The binder, a nanobody, covers a mostly helical patch on a STAS domain-containing protein from an unclassified Embleya. The patch combines leucines with small polar and charged side chains.

Target sequence: MYSCPSFTVTTVLAASSAVITVSGEIDVDAVPELEFALDRCLDQRSGVIRLDLGAVRFCDCAGLSALLRARLRAYGLGSTLLLHDVPPAVARLLTLTETDELFERRVAAA

Starting nanobody: DVQLQASGGGSVQAGGSLRLSCVASQNLSRFNIVGWYRQVPGSQRERVALIIVDFILYAGSVEGRFTISRDNAKNSIYLQMNNLKPEDSAVYYCRAADSDDYWGQGTQVTVSS

Folding the sequences together gives this model.
């Protein structure tokens, strides 16, 4: 019964890019592991980091704060942080704070 | 139910400073999101500065000139505005949000060249 954490993150690194796949709940308990994954990609000089959020069920303001910190750090290093497959839980916070334009989000290409 | 009262606006010459204050009627500490917005007539309200838990975000046009802060003991949100420019003229609104979303009534800032 205790087989899965409420938050998981996996990272696939390529030469100049990375894909980080996140599932579960992005809250204060998840922040250190999420930031470690992002820092790893930035330390390896990933020019584009794709953050797949499709399996995220919940995100609170601590989670949003962590995403904003990651975006700020990526910007300072010349990297691009892309949010992919953004679920309602995250989209609502981005809308509430009017921070969605800070992230490059792809709705299906026209 | 929370009421936000914004004050501190006024007229100032370019290069001057103003400090805006926003007092919440109760318990500001419950709000994870506090901030200041501004609006010029005929335009959309724009975000000036937010505090989201421990992250502070500024609009690019004000970064380095404006400083947002909060003082939970005084139930207050502040915006220190330095090196004001005519394009900073607007009505400034404070905001406090958690599951609910509260706005102040606005305070006018007018910067003359």
């Amino acid at each position: 019964m205790y087989s899965c954490p409420s938050f998981t993150v996996t990272t696939v690194l390529a030469a100049s890019s990375a894909v980080i796949t996140v599932s579960g709940e992005i809250d204060v308990d998840a922040v250190p592991e999420l930031e470690f994954a992002l820092d790893r990609c930035l330390d390896q000089r990933s020019g584009v980091i794709r953050l797949d959020l499709g399996a995220v069920r919940f995100c609170d303001c601590a989670g949003l704060s962590a995403l904003l910190r990651a975006r700020l750090r990526a910007y300072g290093l010349g990297s691009t942080l892309l949010l992919h497959d953004v679920p309602p839980a995250v989209a609502r916070l981005l809308t509430l704070t009017e921070t969605d334009e800070l992230f490059e989000r792809r709705v299906a290409a026209a | 139910d929370v009421q936000l009262q914004a004050s501190g606006g006024g007229s100032v010459q370019a290069g001057g400073s103003l400090r805006l204050s926003c007092v919440a009627s109760q318990n500001l500490s419950r709000f994870n999101i506090v901030g200041w917005y501004r609006q010029v007539p005929g335009s959309q309200r724009e975000r000036v500065a937010l505090i989201i838990v421990d992250f502070i975000l500024y609009a690019g046009s004000v970064e380095g000139r404006f400083t947002i802060s909060r003082d939970n003991a005084k139930n207050s949100i502040y915006l220190q505005m330095n090196n004001l420019k005519p394009e900073d003229s607007a009505v400034y609104y404070c905001r406090a949000a958690d599951s609910d979303d509260y706005w102040g009534q606005g305070t006018q800032v007018t910067v003359s060249s």

Numbering is sequential along each chain, without an antibody scheme. Every structure and binding effect here is computed, and none is measured. Each trial alters the current lead, initially the starting nanobody, and is compared with it.

Q: What follows from changing aspartate 98 to glutamate in CDR3?

A: Predicted binding is unchanged, so the current lead stays. Aspartate grazes the target's Leu96, and the longer glutamate also brushes Cys61, apparently too lightly to matter.

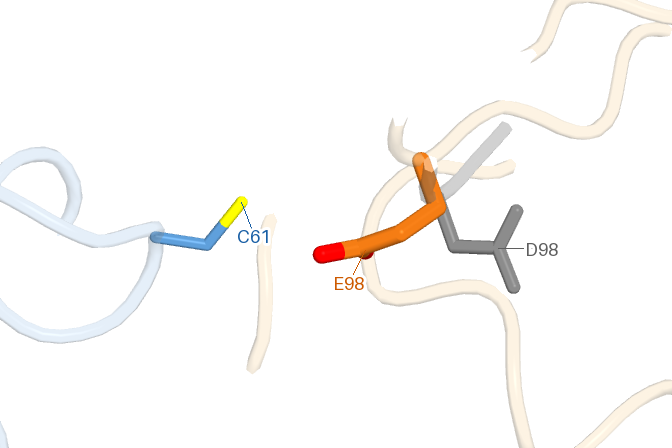
Aspartate 98 (gray) to glutamate (orange), with the target's Cys61 (blue). The close-ups each come from a single predicted structure, whose polar contacts are dashed; a bond that most other predictions lack is treated as absent in the text.

Q: How does isoleucine 52 to leucine, in CDR2, fare?

A: It is a poorer predicted binder and is dropped. Isoleucine rests against the target's Leu64 and Thr97, with a backbone hydrogen bond to Ser65. Leucine meets Cys61, Leu64 and Ser65 but loses Thr97 and that bond. Both are equally large and nonpolar, so shape probably matters.

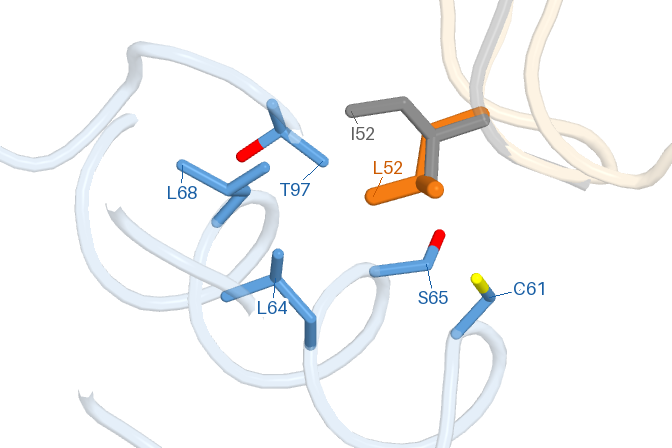
Isoleucine 52 to leucine, with the target's Cys61, Leu64, Ser65, Leu68 and Thr97.

Q: What does asparagine 32 to valine do in CDR1?

A: Predicted affinity is far lower, and the substitution is discarded. Asparagine lies against the target's Cys61, whereas the valine variant cannot be placed reliably. A nonpolar side chain branching near the backbone may suit this loop badly.

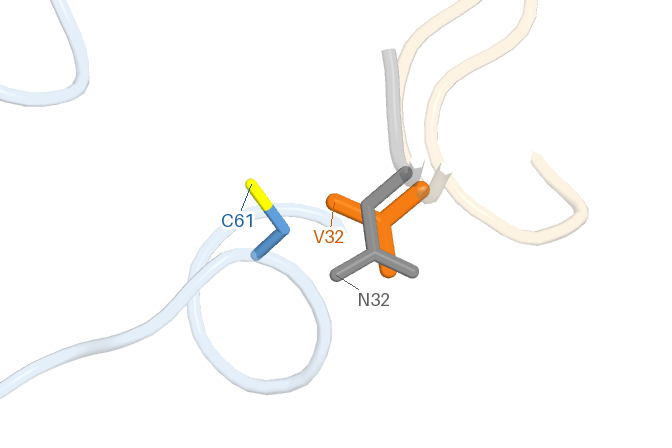
Asparagine 32 to valine, with the target's Cys61.

Q: And asparagine 32 to lysine?

A: Predicted affinity is about the same, and asparagine stays. Lysine keeps the contact with the target's Cys61. Like asparagine, it is polar and lacks valine's early branch, either of which could explain the tolerance.

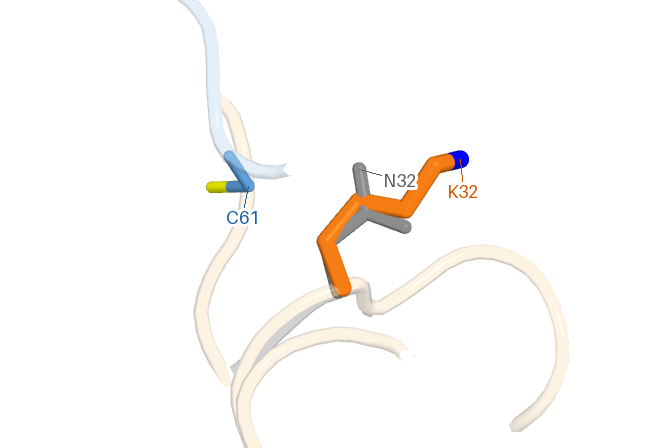
Asparagine 32 to lysine, with the target's Cys61.

Q: What comes of arginine 30 to isoleucine in CDR1?

A: It outperforms in silico and becomes the current lead. Neither side chain touches the target consistently, so the contacts do not explain the gain.

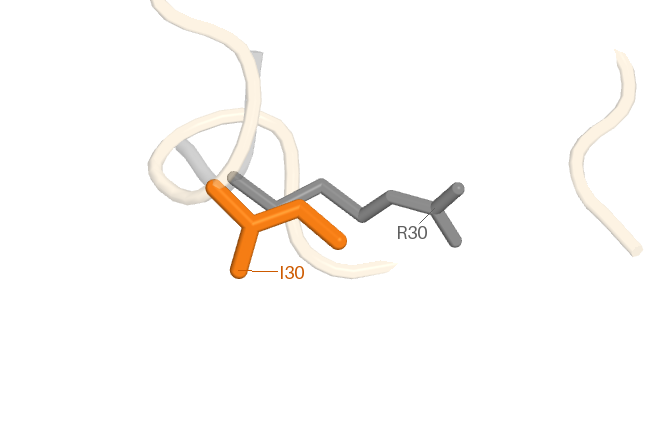
Arginine 30 to isoleucine, with no target residue close enough to draw.

Q: How do isoleucine 52 to valine and phenylalanine 55 to asparagine fare together in CDR2?

A: The variant is expected to be a much weaker binder and is set aside. In the current lead, Ile52 meets the target's Leu64 and Thr97, while Phe55 spans Ser65, Leu68, Arg69 and Leu72. Afterwards no dependable binding arrangement emerges. Both substitutions remove nonpolar surface, and either could be responsible.

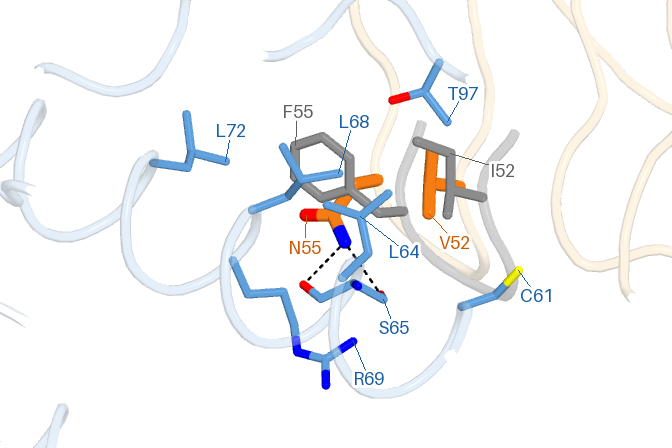
Isoleucine 52 to valine and phenylalanine 55 to asparagine, with the target's Cys61, Leu64, Ser65, Leu68, Arg69, Leu72 and Thr97.

Q: What about leucine 50 to tryptophan in CDR2, with aspartate 101 to threonine in CDR3?

A: Predicted binding is sharply reduced, and neither is kept. The binder's Leu50 sits against the target's Thr97 and its Asp101 skims Leu96, but the variant's placement is uncertain. Tryptophan may be too bulky, though the pairing prevents assigning blame.

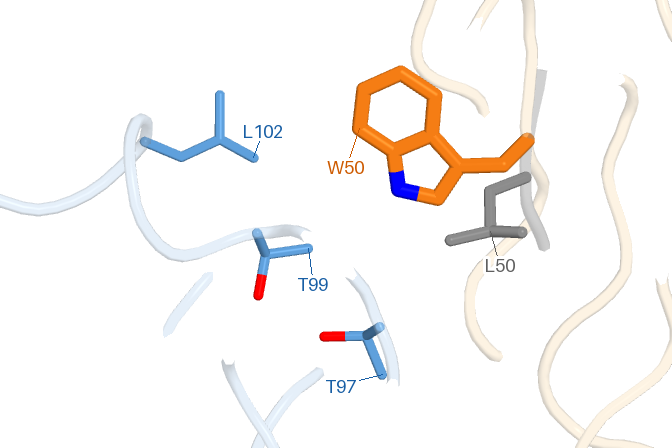
Leucine 50 to tryptophan, with the target's Thr97, Thr99 and Leu102.

Q: What happens with leucine 50 to isoleucine plus arginine 95 to leucine in CDR3?

A: The pair underperforms badly in silico and is dropped. Ile50 still meets the target's Thr97. Leu95 still touches the target's Leu96, but its side chain cannot supply arginine's hydrogen bond to that backbone. The binder's Ile33 also loses Leu96 and Thr97, and Ile52 loses its bond to Ser65. New contacts, including a hydrogen bond from the binder's Tyr37 to Leu96, apparently fail to compensate. Neither substitution is isolated.

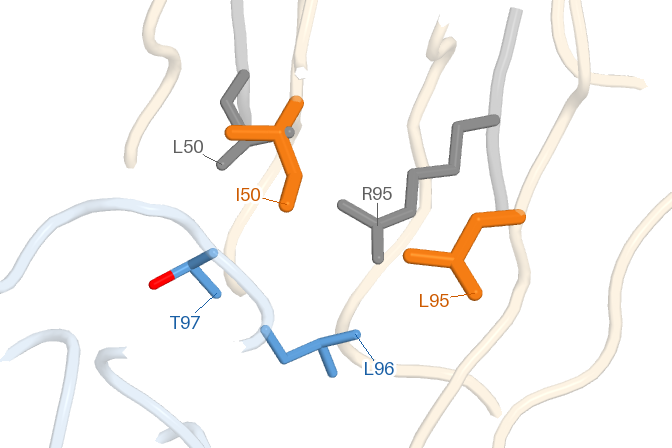
Arginine 95 to leucine and leucine 50 to isoleucine, with the target's Leu96 and Thr97.

Q: How does valine 53 to alanine combine with leucine 57 to tryptophan in CDR2?

A: This is a far poorer predicted binder, so the current lead stands. Val53 contacts the target's Cys61 and Leu57 its Leu102, while the variant has no trustworthy modelled position. Lost packing at 53, crowding at 57, or both could be the cause.

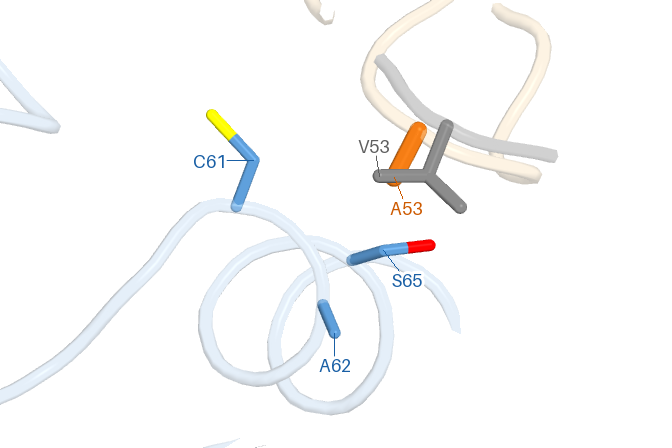
Valine 53 to alanine, with the target's Cys61, Ala62 and Ser65.

Q: What does valine 53 to tyrosine do?

A: Predicted affinity is higher, and this becomes the current lead. Valine reaches only the target's Cys61, while tyrosine also covers Ala62 and Ser65. These small residues plausibly leave room for a broad ring. The gain comes despite the binder's Ile52 losing its backbone bond to Ser65, so that bond seems dispensable.

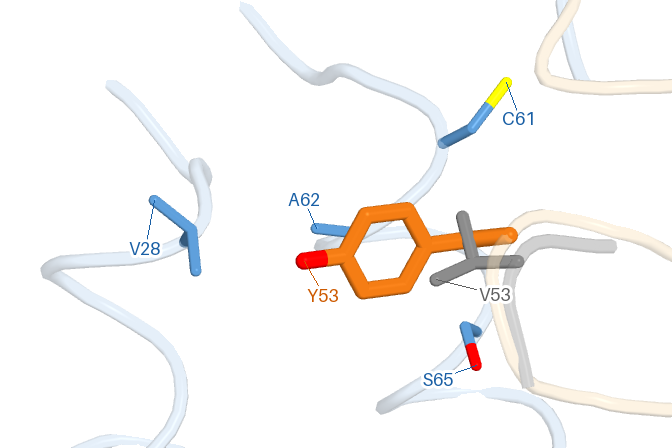
Valine 53 to tyrosine, with the target's Val28, Cys61, Ala62 and Ser65.

Q: What is the effect of phenylalanine 55 to isoleucine?

A: It is expected to be a weaker binder, and phenylalanine stays. Both touch the target's Ser65, Leu68, Arg69 and Leu72, but with isoleucine the binder's Leu57 loses Leu102. A flat ring may fit this surface better than a branched chain.

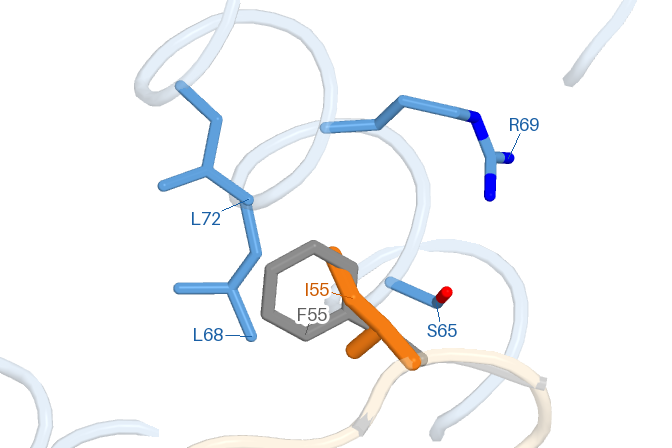
Phenylalanine 55 to isoleucine, with the target's Ser65, Leu68, Arg69 and Leu72.

Q: How does aspartate 98 to glutamate fare in the current lead?

A: Predicted binding is again essentially unchanged, and aspartate stays. It now grazes the target's Arg92 and Leu96, and glutamate only Leu96. The extra length brings no firm contact.

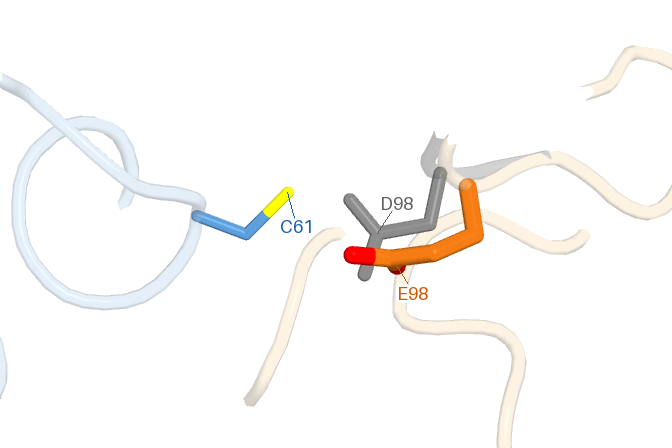
Aspartate 98 to glutamate, with the target's Cys61.

Q: What follows from tyrosine 58 to leucine in CDR2, with serine 99 to proline in CDR3?

A: Predicted binding is improved, and both enter the current lead. Position 58 has no lasting target contact before or after, and proline gives up serine's faint touch on the target's Arg92. However, the binder's Asp98 gains a salt bridge to Arg92, and both Asp98 and Ile52 now press against Cys61. The binder's Arg47 loses its salt bridge to the target's Glu101. Proline may stiffen the loop and position Asp98, but neither substitution can be credited alone.

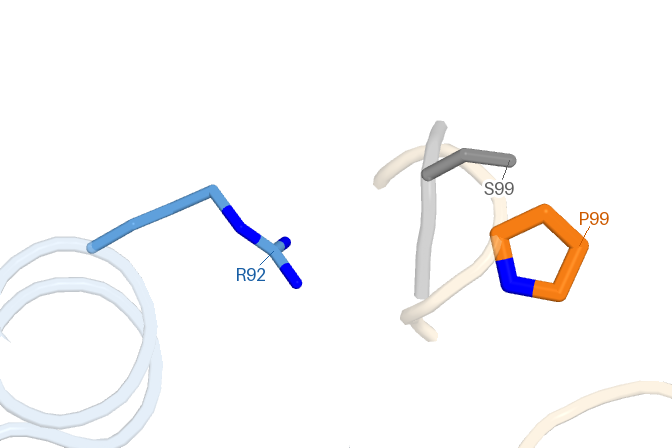
Serine 99 to proline, with the target's Arg92.

Q: What about aspartate 100 to glycine in CDR3?

A: It performs about equally in silico and is not adopted. Neither residue steadily contacts the target, which may be why removing the charge matters little.

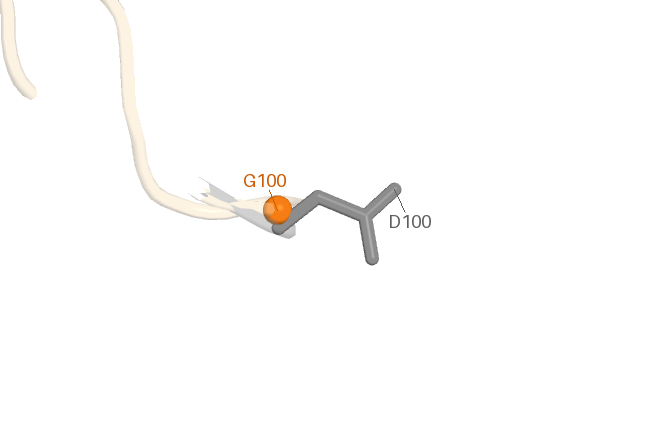
Aspartate 100 to glycine, with no target residue close enough to draw.

Q: How does phenylalanine 55 to tryptophan fare?

A: Predicted affinity is lower, so phenylalanine remains. Tryptophan meets the same target residues, Ser65, Leu68, Arg69 and Leu72, so the contacts alone give no explanation. Together with isoleucine's result, this suggests a preference for a ring of moderate size.

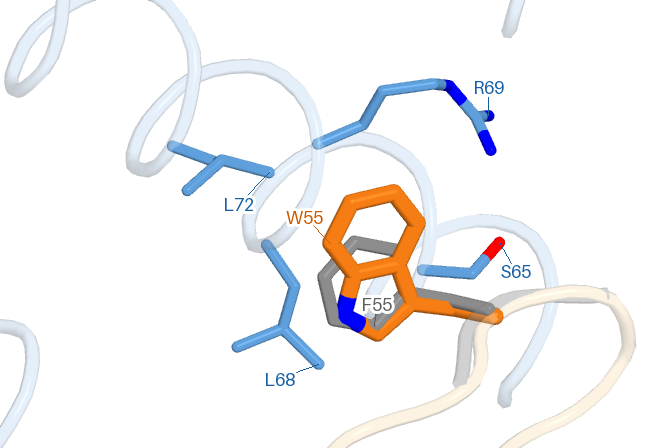
Phenylalanine 55 to tryptophan, with the target's Ser65, Leu68, Arg69 and Leu72.

Q: What happens with tyrosine 53 to histidine plus phenylalanine 55 to tyrosine?

A: Predicted binding is about level, and the current lead is retained. His53 keeps the target's Cys61 and Ala62 but loses Ser65. Tyr55 keeps Ser65, Leu68 and Arg69 but loses Leu72. Keeping a single ring at each position may suffice, although opposing effects could be cancelling.

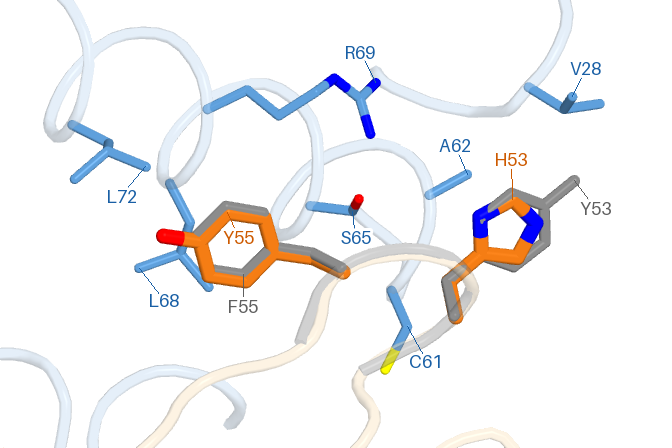
Phenylalanine 55 to tyrosine and tyrosine 53 to histidine, with the target's Val28, Cys61, Ala62, Ser65, Leu68, Arg69 and Leu72.

The best design overall carries arginine 30 to isoleucine, valine 53 to tyrosine, tyrosine 58 to leucine and serine 99 to proline. It is expected to be a much stronger binder than the starting nanobody, and its interface is modelled with confidence.

Final sequence: DVQLQASGGGSVQAGGSLRLSCVASQNLSIFNIVGWYRQVPGSQRERVALIIYDFILLAGSVEGRFTISRDNAKNSIYLQMNNLKPEDSAVYYCRAADPDDYWGQGTQVTVSS

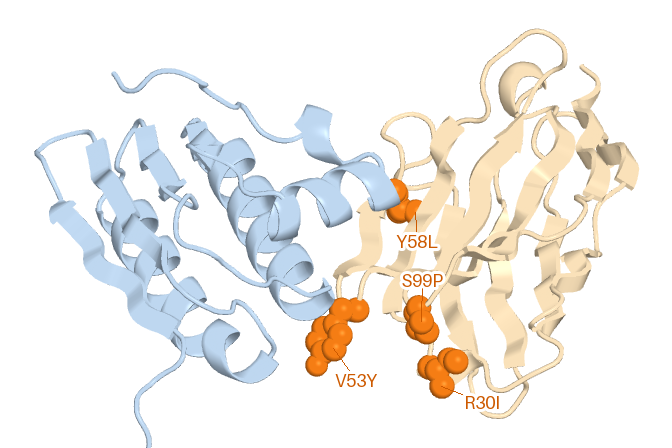
The whole final complex, with the target pale blue, the binder pale orange and side chains that differ from the start as orange spheres.

The predictions favor a closely fitted, largely nonpolar CDR2. That means isoleucine at 52 against the target's Cys61, Leu64 and Thr97, tyrosine at 53 over Cys61, Ala62 and Ser65, and phenylalanine at 55 across Ser65, Leu68, Arg69 and Leu72. The binder's Leu50 and Leu57, altered only in paired trials, cover Thr97 and Leu102. In CDR1, a polar residue at 32 and the untested Ile33 flank the target's Cys61.

Polar contacts complete the modelled interface, though their individual worth is not established. The binder's Asp54 pairs with the target's Ser65 and Arg69, and its Asp98 with Arg92. Its Arg95 and framework Arg47 hydrogen-bond to the target backbone from Leu96 to Glu98. The predictions also favor Ile30 and the Leu58 and Pro99 pair, none in steady contact with the target. They disfavor valine at 32, leucine at 52, isoleucine or tryptophan at 55, and the tested pairs that shrink 52 and 55, put tryptophan at 50 or 57, or replace Arg95.